Researcher: A lysine on one of the target's helices reaches in among the aspartates of an antibody's heavy chain. The target is a bacterial RelE/ParE family toxin, from a type II toxin-antitoxin system.

Target sequence: MYEIKIKPSALKEFKKLSDDIKGQIRSKVEQLREEPRHSGVSKLTGRNDVYRMRAGIYGVLFQVDDDEHIVRILSVRKRNKAYK

Starting antibody Fv: VH: QVQLKQSGPGLVQPSQSLSITCTVSGFSSSNSDVHWVRQSPGKGLEWLGVILSGGFAFYNTPFTSRLSINKDNSKSQVFFKMNSLQSNDTAIYYCARDYADDVWALQYWGQGTLVTVSA VL: DILLTQSPVILSVSPGERVSFSCRASQSVSNYLHWYQQRTNGSPRLLIKYSTQSVSGIPSRFSGSGSGTDFTLSINSVESEDIADYYCQQVYETPLTFGAGTKLELK

Predicted starting complex, target first:
Amino acid sequence: MYEIKIKPSALKEFKKLSDDIKGQIRSKVEQLREEPRHSGVSKLTGRNDVYRMRAGIYGVLFQVDDDEHIVRILSVRKRNKAYK
Amino acid sequence: QVQLKQSGPGLVQPSQSLSITCTVSGFSSSNSDVHWVRQSPGKGLEWLGVILSGGFAFYNTPFTSRLSINKDNSKSQVFFKMNSLQSNDTAIYYCARDYADDVWALQYWGQGTLVTVSA
Amino acid sequence: DILLTQSPVILSVSPGERVSFSCRASQSVSNYLHWYQQRTNGSPRLLIKYSTQSVSGIPSRFSGSGSGTDFTLSINSVESEDIADYYCQQVYETPLTFGAGTKLELK
């Protein structure tokens, strides 16, 4: 199983969310302990082992370190950015 | 004013479980995280884990198999349970919490619970 | 895990002197480093957050500096009530870690 770690910037974003949204993100993040690369996850082009998944209206960006069995949560942001 | 009050037994037999309750008062916000830290002569201050306001918990790696942190928001209580205690788990155990928007700057600390694991 | 090395182990100074405490991280923690004071038989007390930021209720003689890997806590003019142990803590990544502390004594 993978250990979940969180970066300070992602923690700040997470702390501002309602408890309902925190619960949705928690549910999705817990799935990463067993399988960080399940079908609901997409890899970011040009970033070493960095992935994105959806949790409701939010996108969760994370890095996978297979050698240490760590998933690092990098950001939590609303995913409905217009182009750019 | 924010206060953290700890309760739980002080003497524990080897291989038994430790339970400590941290009761938080004087705070209306549910956005703060509650941490557990122990202090011993051999290892100094050691972070054990945190439970976030949303109920998500992070544990220090050596404790993941035997530590659980849970909360009851209706009673403003956080529960610390650690199994399979050994003599080297003898320490003062603290609960502590950050201020709502700070990244884990532990502004509020409980009084500490001295836990002695008999030989 | 991120190791924090505090030096020296013991600082002995006269009242009124300026004193500095060193904390070095094994990797960059940006400004995600906090300082604590612990008096005998007391719980830790937050002094400085995010390396340099003051905390309400803490005397202005306490200040902090540094970022990345090298951090300093300073007391401009030491008072007898400042006799305590002083700890740095990183919050850049779990597990959170503390330094081993520096003991402040008065001569």

How do the two meet?

Modeller: All structures and binding outcomes here come from computation, not measurement, and numbering runs sequentially along each chain. That lysine, target K15, forms salt bridges with heavy-chain D33 and D98. CDR-H3 covers the neighbouring L11 and K12, while CDR-H2 spans target F14, the helix from K22 to E30, and a strand carrying K5 and I6. CDR-L3 also meets that strand, and CDR-L1 rests on target P8.

Researcher: What's the likely effect of heavy-chain A100W with light-chain E93W?

Modeller: Likely a large loss in binding. A100 in CDR-H3 hydrogen-bonds to target K15 through its backbone, and E93 in CDR-L3 touches target K5 and pairs with R72. The mutant has no reliable placement on the target. The tryptophans may be too bulky, but neither can be blamed individually.

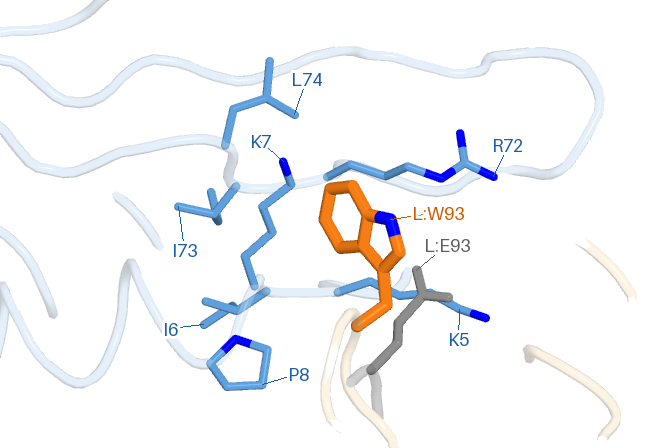
Light-chain E93W near target K5, P8 and R72, with the old side chain gray, the new one orange and target residues blue. Dashes in these pictures mark polar contacts in a single prediction; the discussion ignores those that don't recur across predictions.

Researcher: Which way does affinity move with heavy-chain W104F and light-chain T94Q?

Modeller: Upward, in the prediction, making this the running best. F104 in CDR-H3 lies against target L11, as the tryptophan does. Q94 in CDR-L3 keeps the backbone hydrogen bond to target K5 and adds packing there. Heavy-chain V103 and T61 gain packing on target P8 and E3 respectively, while the A100 and E93 contacts disappear. A snugger fit may explain the gain, though the credit belongs to the pair.

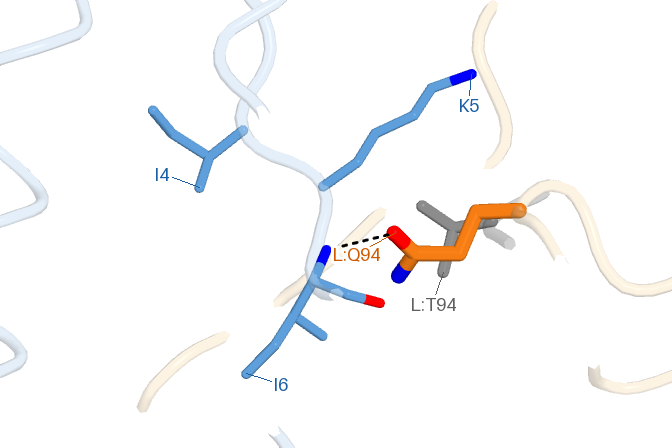
Light-chain T94Q beside target I4, K5 and I6.

Researcher: If light-chain P95H were built, would it beat the running best?

Modeller: Probably not; it is predicted to fall far short. This CDR-L3 proline only grazes target K5, yet with histidine the complex cannot be placed with confidence. Proline restricts the backbone, so it may be shaping the loop.

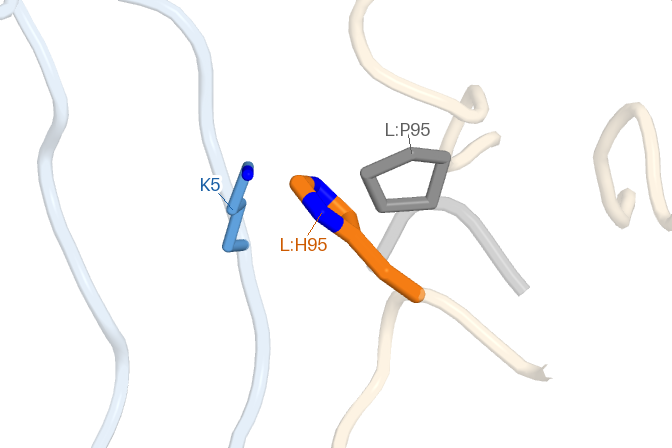
Light-chain P95H near target K5.

Researcher: What would heavy-chain F58D do?

Modeller: Likely weaken binding sharply. F58 in CDR-H2 covers target I4, K5 and I6, and the mutant has no dependable bound arrangement. Burying a charge against those isoleucines is presumably costly, even with a lysine nearby.

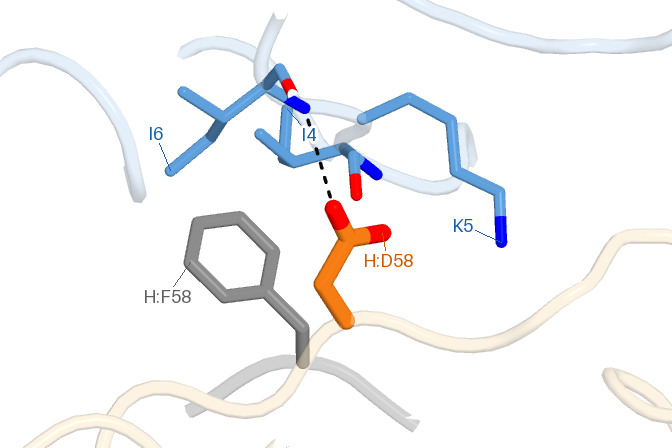
Heavy-chain F58D by target I4, K5 and I6.

Researcher: Where does affinity go with heavy-chain F58I?

Modeller: Predicted affinity rises, and this becomes the running best. Isoleucine packs only against target I6, but the backbone of heavy-chain A57 gains a hydrogen bond to target R33. A smaller, still hydrophobic side chain may let the loop settle more favorably.

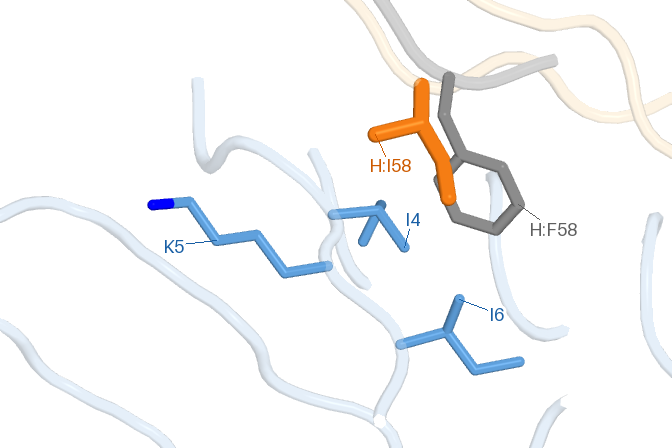
Heavy-chain F58I by target I4, K5 and I6.

Researcher: Would heavy-chain G54I outdo the running best?

Modeller: Probably not; its computed binding is weaker. The CDR-H2 glycine skims target F14, K22 and R26. Isoleucine presses against them and adds a backbone hydrogen bond to R26. However, heavy-chain S53 loses its bond to target K22, F56 leaves F14, and I58 leaves I6. The branched side chain seems to displace its neighbours.

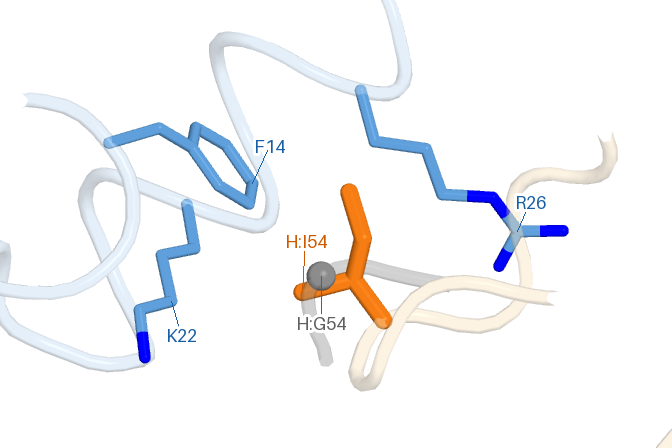
Heavy-chain G54I among target F14, K22 and R26.

Researcher: What do you expect from light-chain Y32E?

Modeller: A large predicted loss. The CDR-L1 tyrosine rests on target P8 and hydrogen-bonds to K12. Glutamate still touches P8 but loses the K12 bond, despite its complementary charge. Heavy-chain G54 gains a backbone bond to target R26, which apparently cannot replace the ring's broad surface and reach.

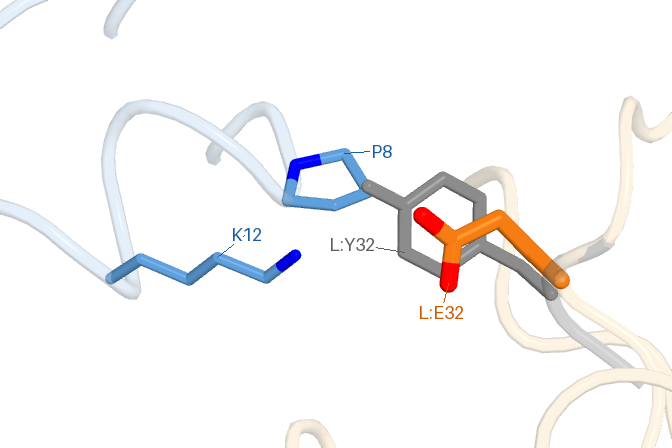
Light-chain Y32E beside target P8 and K12.

Researcher: Which direction does light-chain P95G take affinity?

Modeller: Steeply downward, in the model. The faint contact with target K5 goes, and so does the backbone bond from light-chain Q94 to K5. With both histidine and glycine faring badly, the proline probably holds its neighbour in position against the strand.

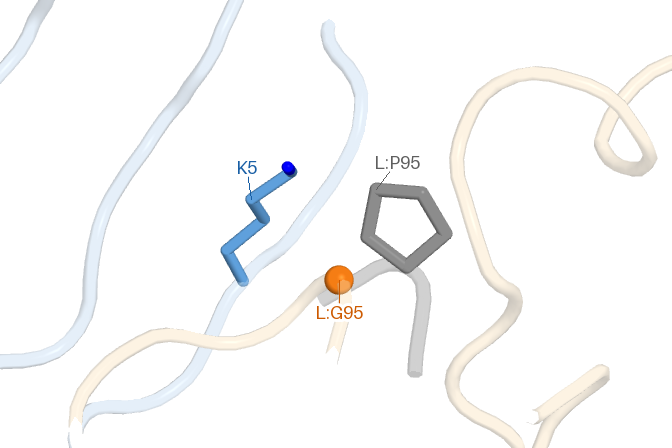
Light-chain P95G near target K5.

Researcher: Would heavy-chain N31G beat the running best?

Modeller: Probably not; they'd be even. The CDR-H1 asparagine just brushes target D19 and K22, and glycine makes no lasting contact, so there seems little to lose.

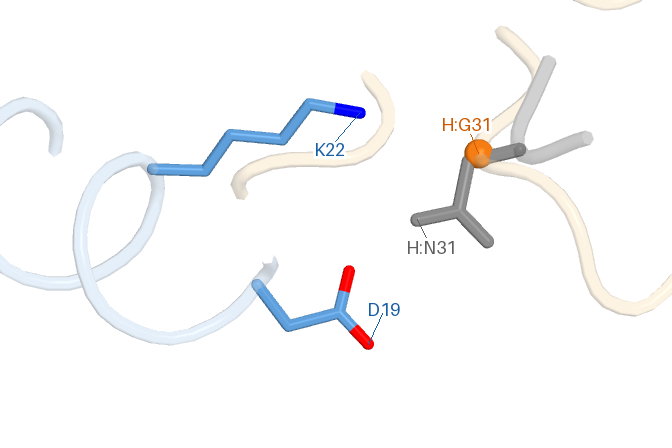
Heavy-chain N31G near target D19 and K22.

Researcher: What's the likely effect of light-chain S54L?

Modeller: Likely no real change. Neither serine nor leucine at this CDR-L2 position keeps any contact with the target.

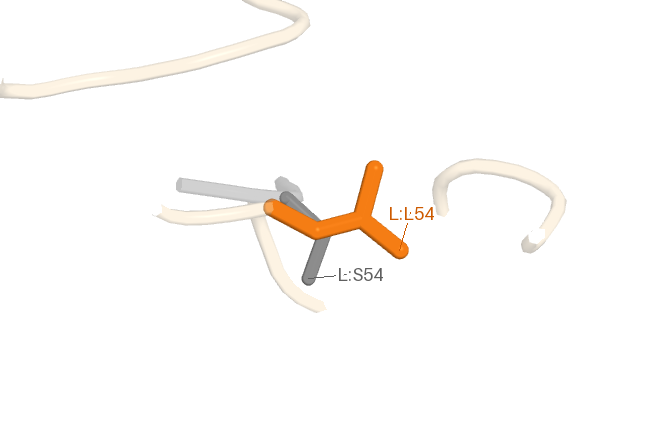
Light-chain S54L, with no target residue close enough to draw.

Researcher: How does affinity move with heavy-chain G54R?

Modeller: It stays put in the prediction. Where glycine hardly engages, arginine lies along target D19 and K22 and forms a salt bridge with D19. Heavy-chain F56 picks up target I4, but S53 again loses K22, so the changes may cancel. A large side chain can fit here, perhaps if it is flexible and finds a polar partner.

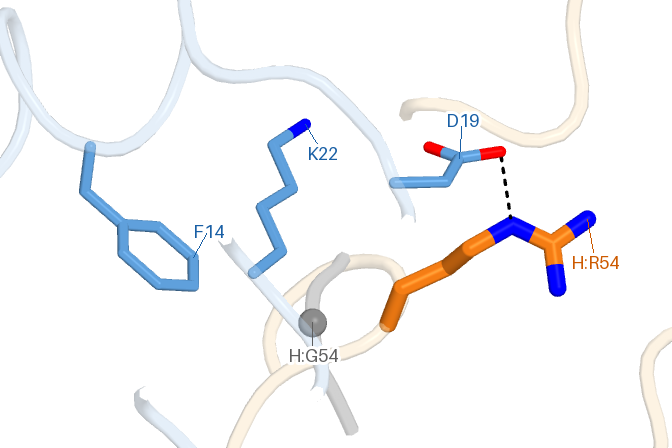
Heavy-chain G54R by target F14, D19 and K22.

Researcher: Would a heavy-chain F56Y mutant beat the running best?

Modeller: Probably not; it is expected to fall short. This CDR-H2 phenylalanine contacts target F14 and R26. Tyrosine keeps R26, trades F14 for E30, and hydrogen-bonds to E30 and R33. Light-chain E93 regains target K5 and R72, but the heavy-chain A57 bond to R33 goes, as does packing by heavy-chain T61 and light-chain Q94. The hydroxyl may pull the ring toward polar partners at the expense of the wider fit.

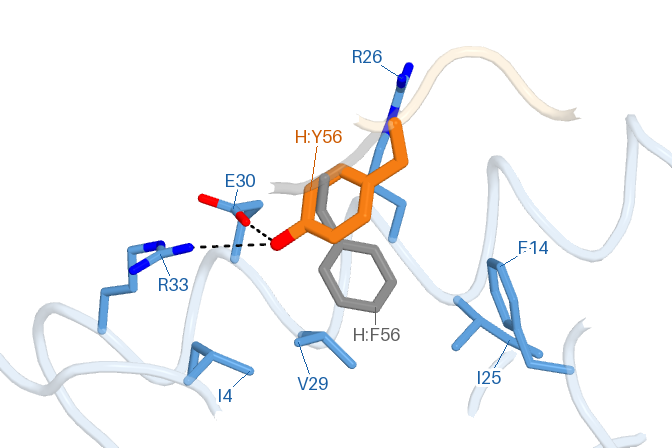
Heavy-chain F56Y among target F14, R26, E30 and R33.

Researcher: What is heavy-chain F56L likely to do?

Modeller: Likely strengthen binding, and it becomes the running best. Leucine keeps target R26 and exchanges F14 for V29. A compact hydrophobic group seems to suit the valine and the nonpolar stem of the arginine.

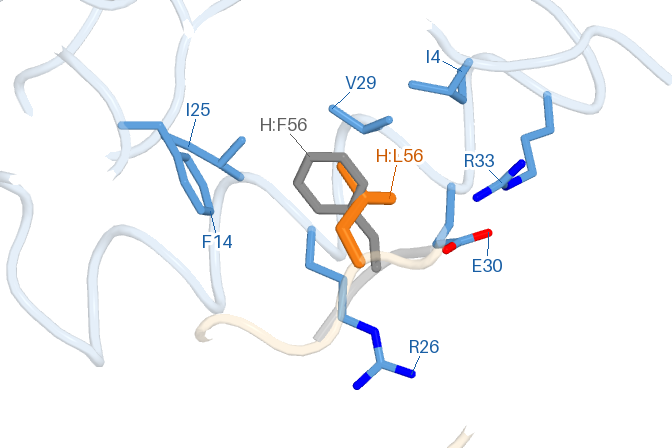
Heavy-chain F56L among target F14, R26 and V29.

Researcher: Which way does affinity shift with light-chain E93D?

Modeller: Nowhere, by the prediction. The glutamate has no persistent contact in the running best, while aspartate forms a salt bridge with target R72. That pairing may be too exposed to water to add much.

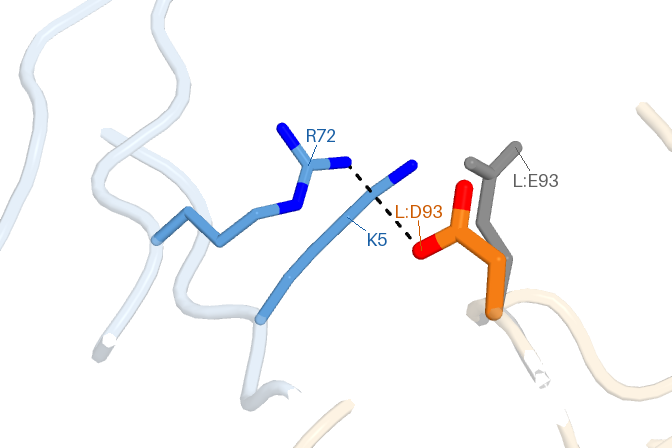
Light-chain E93D near target K5 and R72.

Researcher: Would heavy-chain N31G and D33T together beat the running best?

Modeller: Probably not; they are predicted to be level. In CDR-H1, position 31 loses its faint contacts, and threonine only brushes target K15 where D33 forms a salt bridge. Heavy-chain I58 gains packing on target I4. That, or heavy-chain D98 still pairing with K15, may cushion the loss.

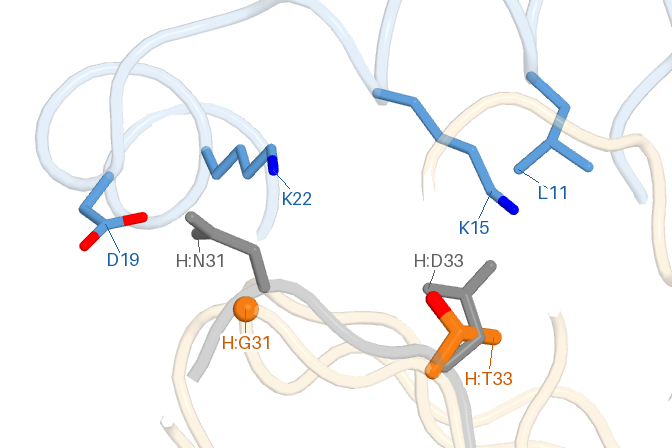
Heavy-chain D33T and N31G near target L11, K15, D19 and K22.

Researcher: What about heavy-chain N31G alone, on the present running best?

Modeller: Likely no real change. Marginal contact with target D19 and K22 becomes marginal contact with K15 and K22, again suggesting that the asparagine contributes little.

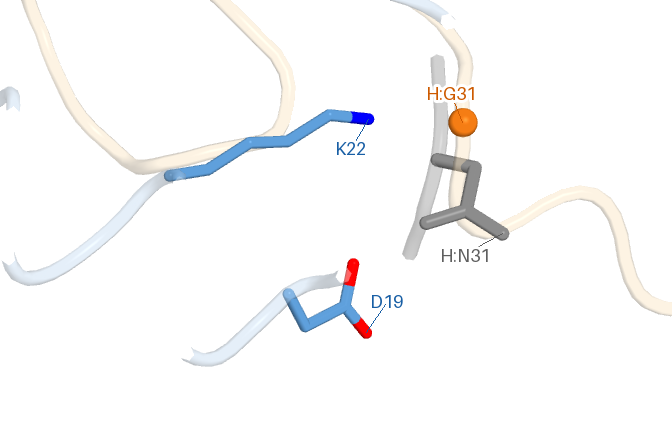
Heavy-chain N31G beside target D19 and K22.

Researcher: Where does heavy-chain S53D move affinity?

Modeller: Modelled affinity holds steady. The CDR-H2 serine's hydrogen bond to target K22 becomes a salt bridge, but the new charge also sits close to target D19. Attraction and repulsion plausibly offset each other.

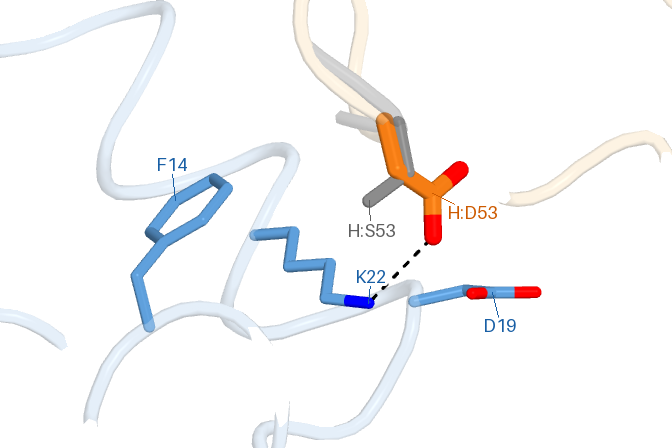
Heavy-chain S53D by target F14, D19 and K22.

Researcher: Would light-chain Y92L bind better than the running best?

Modeller: Probably not; they'd be about equal. The CDR-L3 tyrosine glances off target P8, whereas leucine packs against it. The contacts don't explain why that brings no gain.

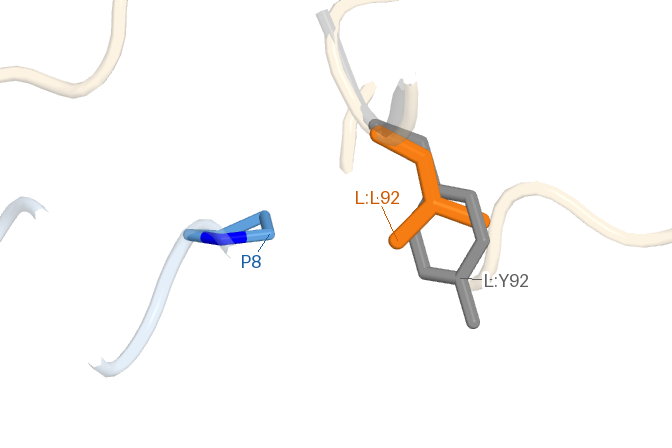
Light-chain Y92L beside target P8.

Researcher: Which design comes out best overall?

Modeller: The one carrying heavy-chain F56L, F58I and W104F with light-chain T94Q. It is predicted to bind far better than the start, with a confidently modelled interface.

Final sequence: VH: QVQLKQSGPGLVQPSQSLSITCTVSGFSSSNSDVHWVRQSPGKGLEWLGVILSGGLAIYNTPFTSRLSINKDNSKSQVFFKMNSLQSNDTAIYYCARDYADDVFALQYWGQGTLVTVSA VL: DILLTQSPVILSVSPGERVSFSCRASQSVSNYLHWYQQRTNGSPRLLIKYSTQSVSGIPSRFSGSGSGTDFTLSINSVESEDIADYYCQQVYEQPLTFGAGTKLELK

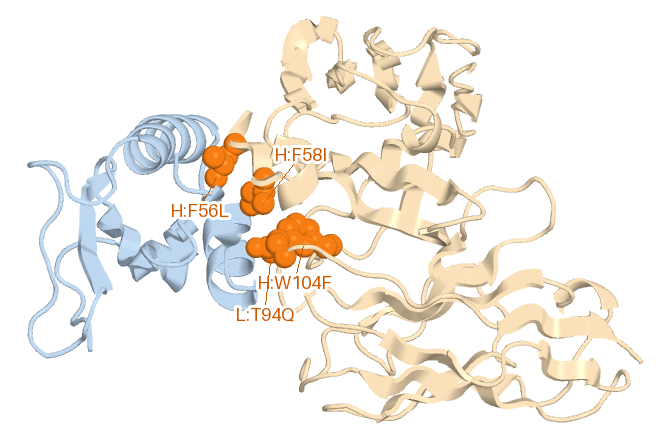
The whole final complex, with the target pale blue, the binder pale orange and side chains that differ from the start as orange spheres.

Researcher: What does this target want from a binder?

Modeller: The predictions favor moderately sized hydrophobic side chains in heavy-chain CDR-H2: L56 against target R26 and V29, and I58 against I6, with the A57 backbone bonding to R33. Heavy-chain L52, V103 and F104 cover the patch around target L11. Target K15 is met by heavy-chain D33 and D98 and the CDR-H3 backbone, although the D33 charge appears replaceable.

On the light chain, they favor aromatic Y32 over target P8 and K12, and Q94 bonding to the strand at K5 and I6, apparently braced by P95. F104 and Q94 are supported only as a pair.

The predictions argue against replacing light-chain P95, putting an acid at light-chain 32 or heavy-chain 58, and introducing tryptophans together at heavy-chain 100 and light-chain 93. They also disfavor isoleucine at heavy-chain 54 and tyrosine at heavy-chain 56. New salt bridges to target D19, K22 or R72 bring no predicted gain, so a new contact is best judged alongside what it costs its neighbours.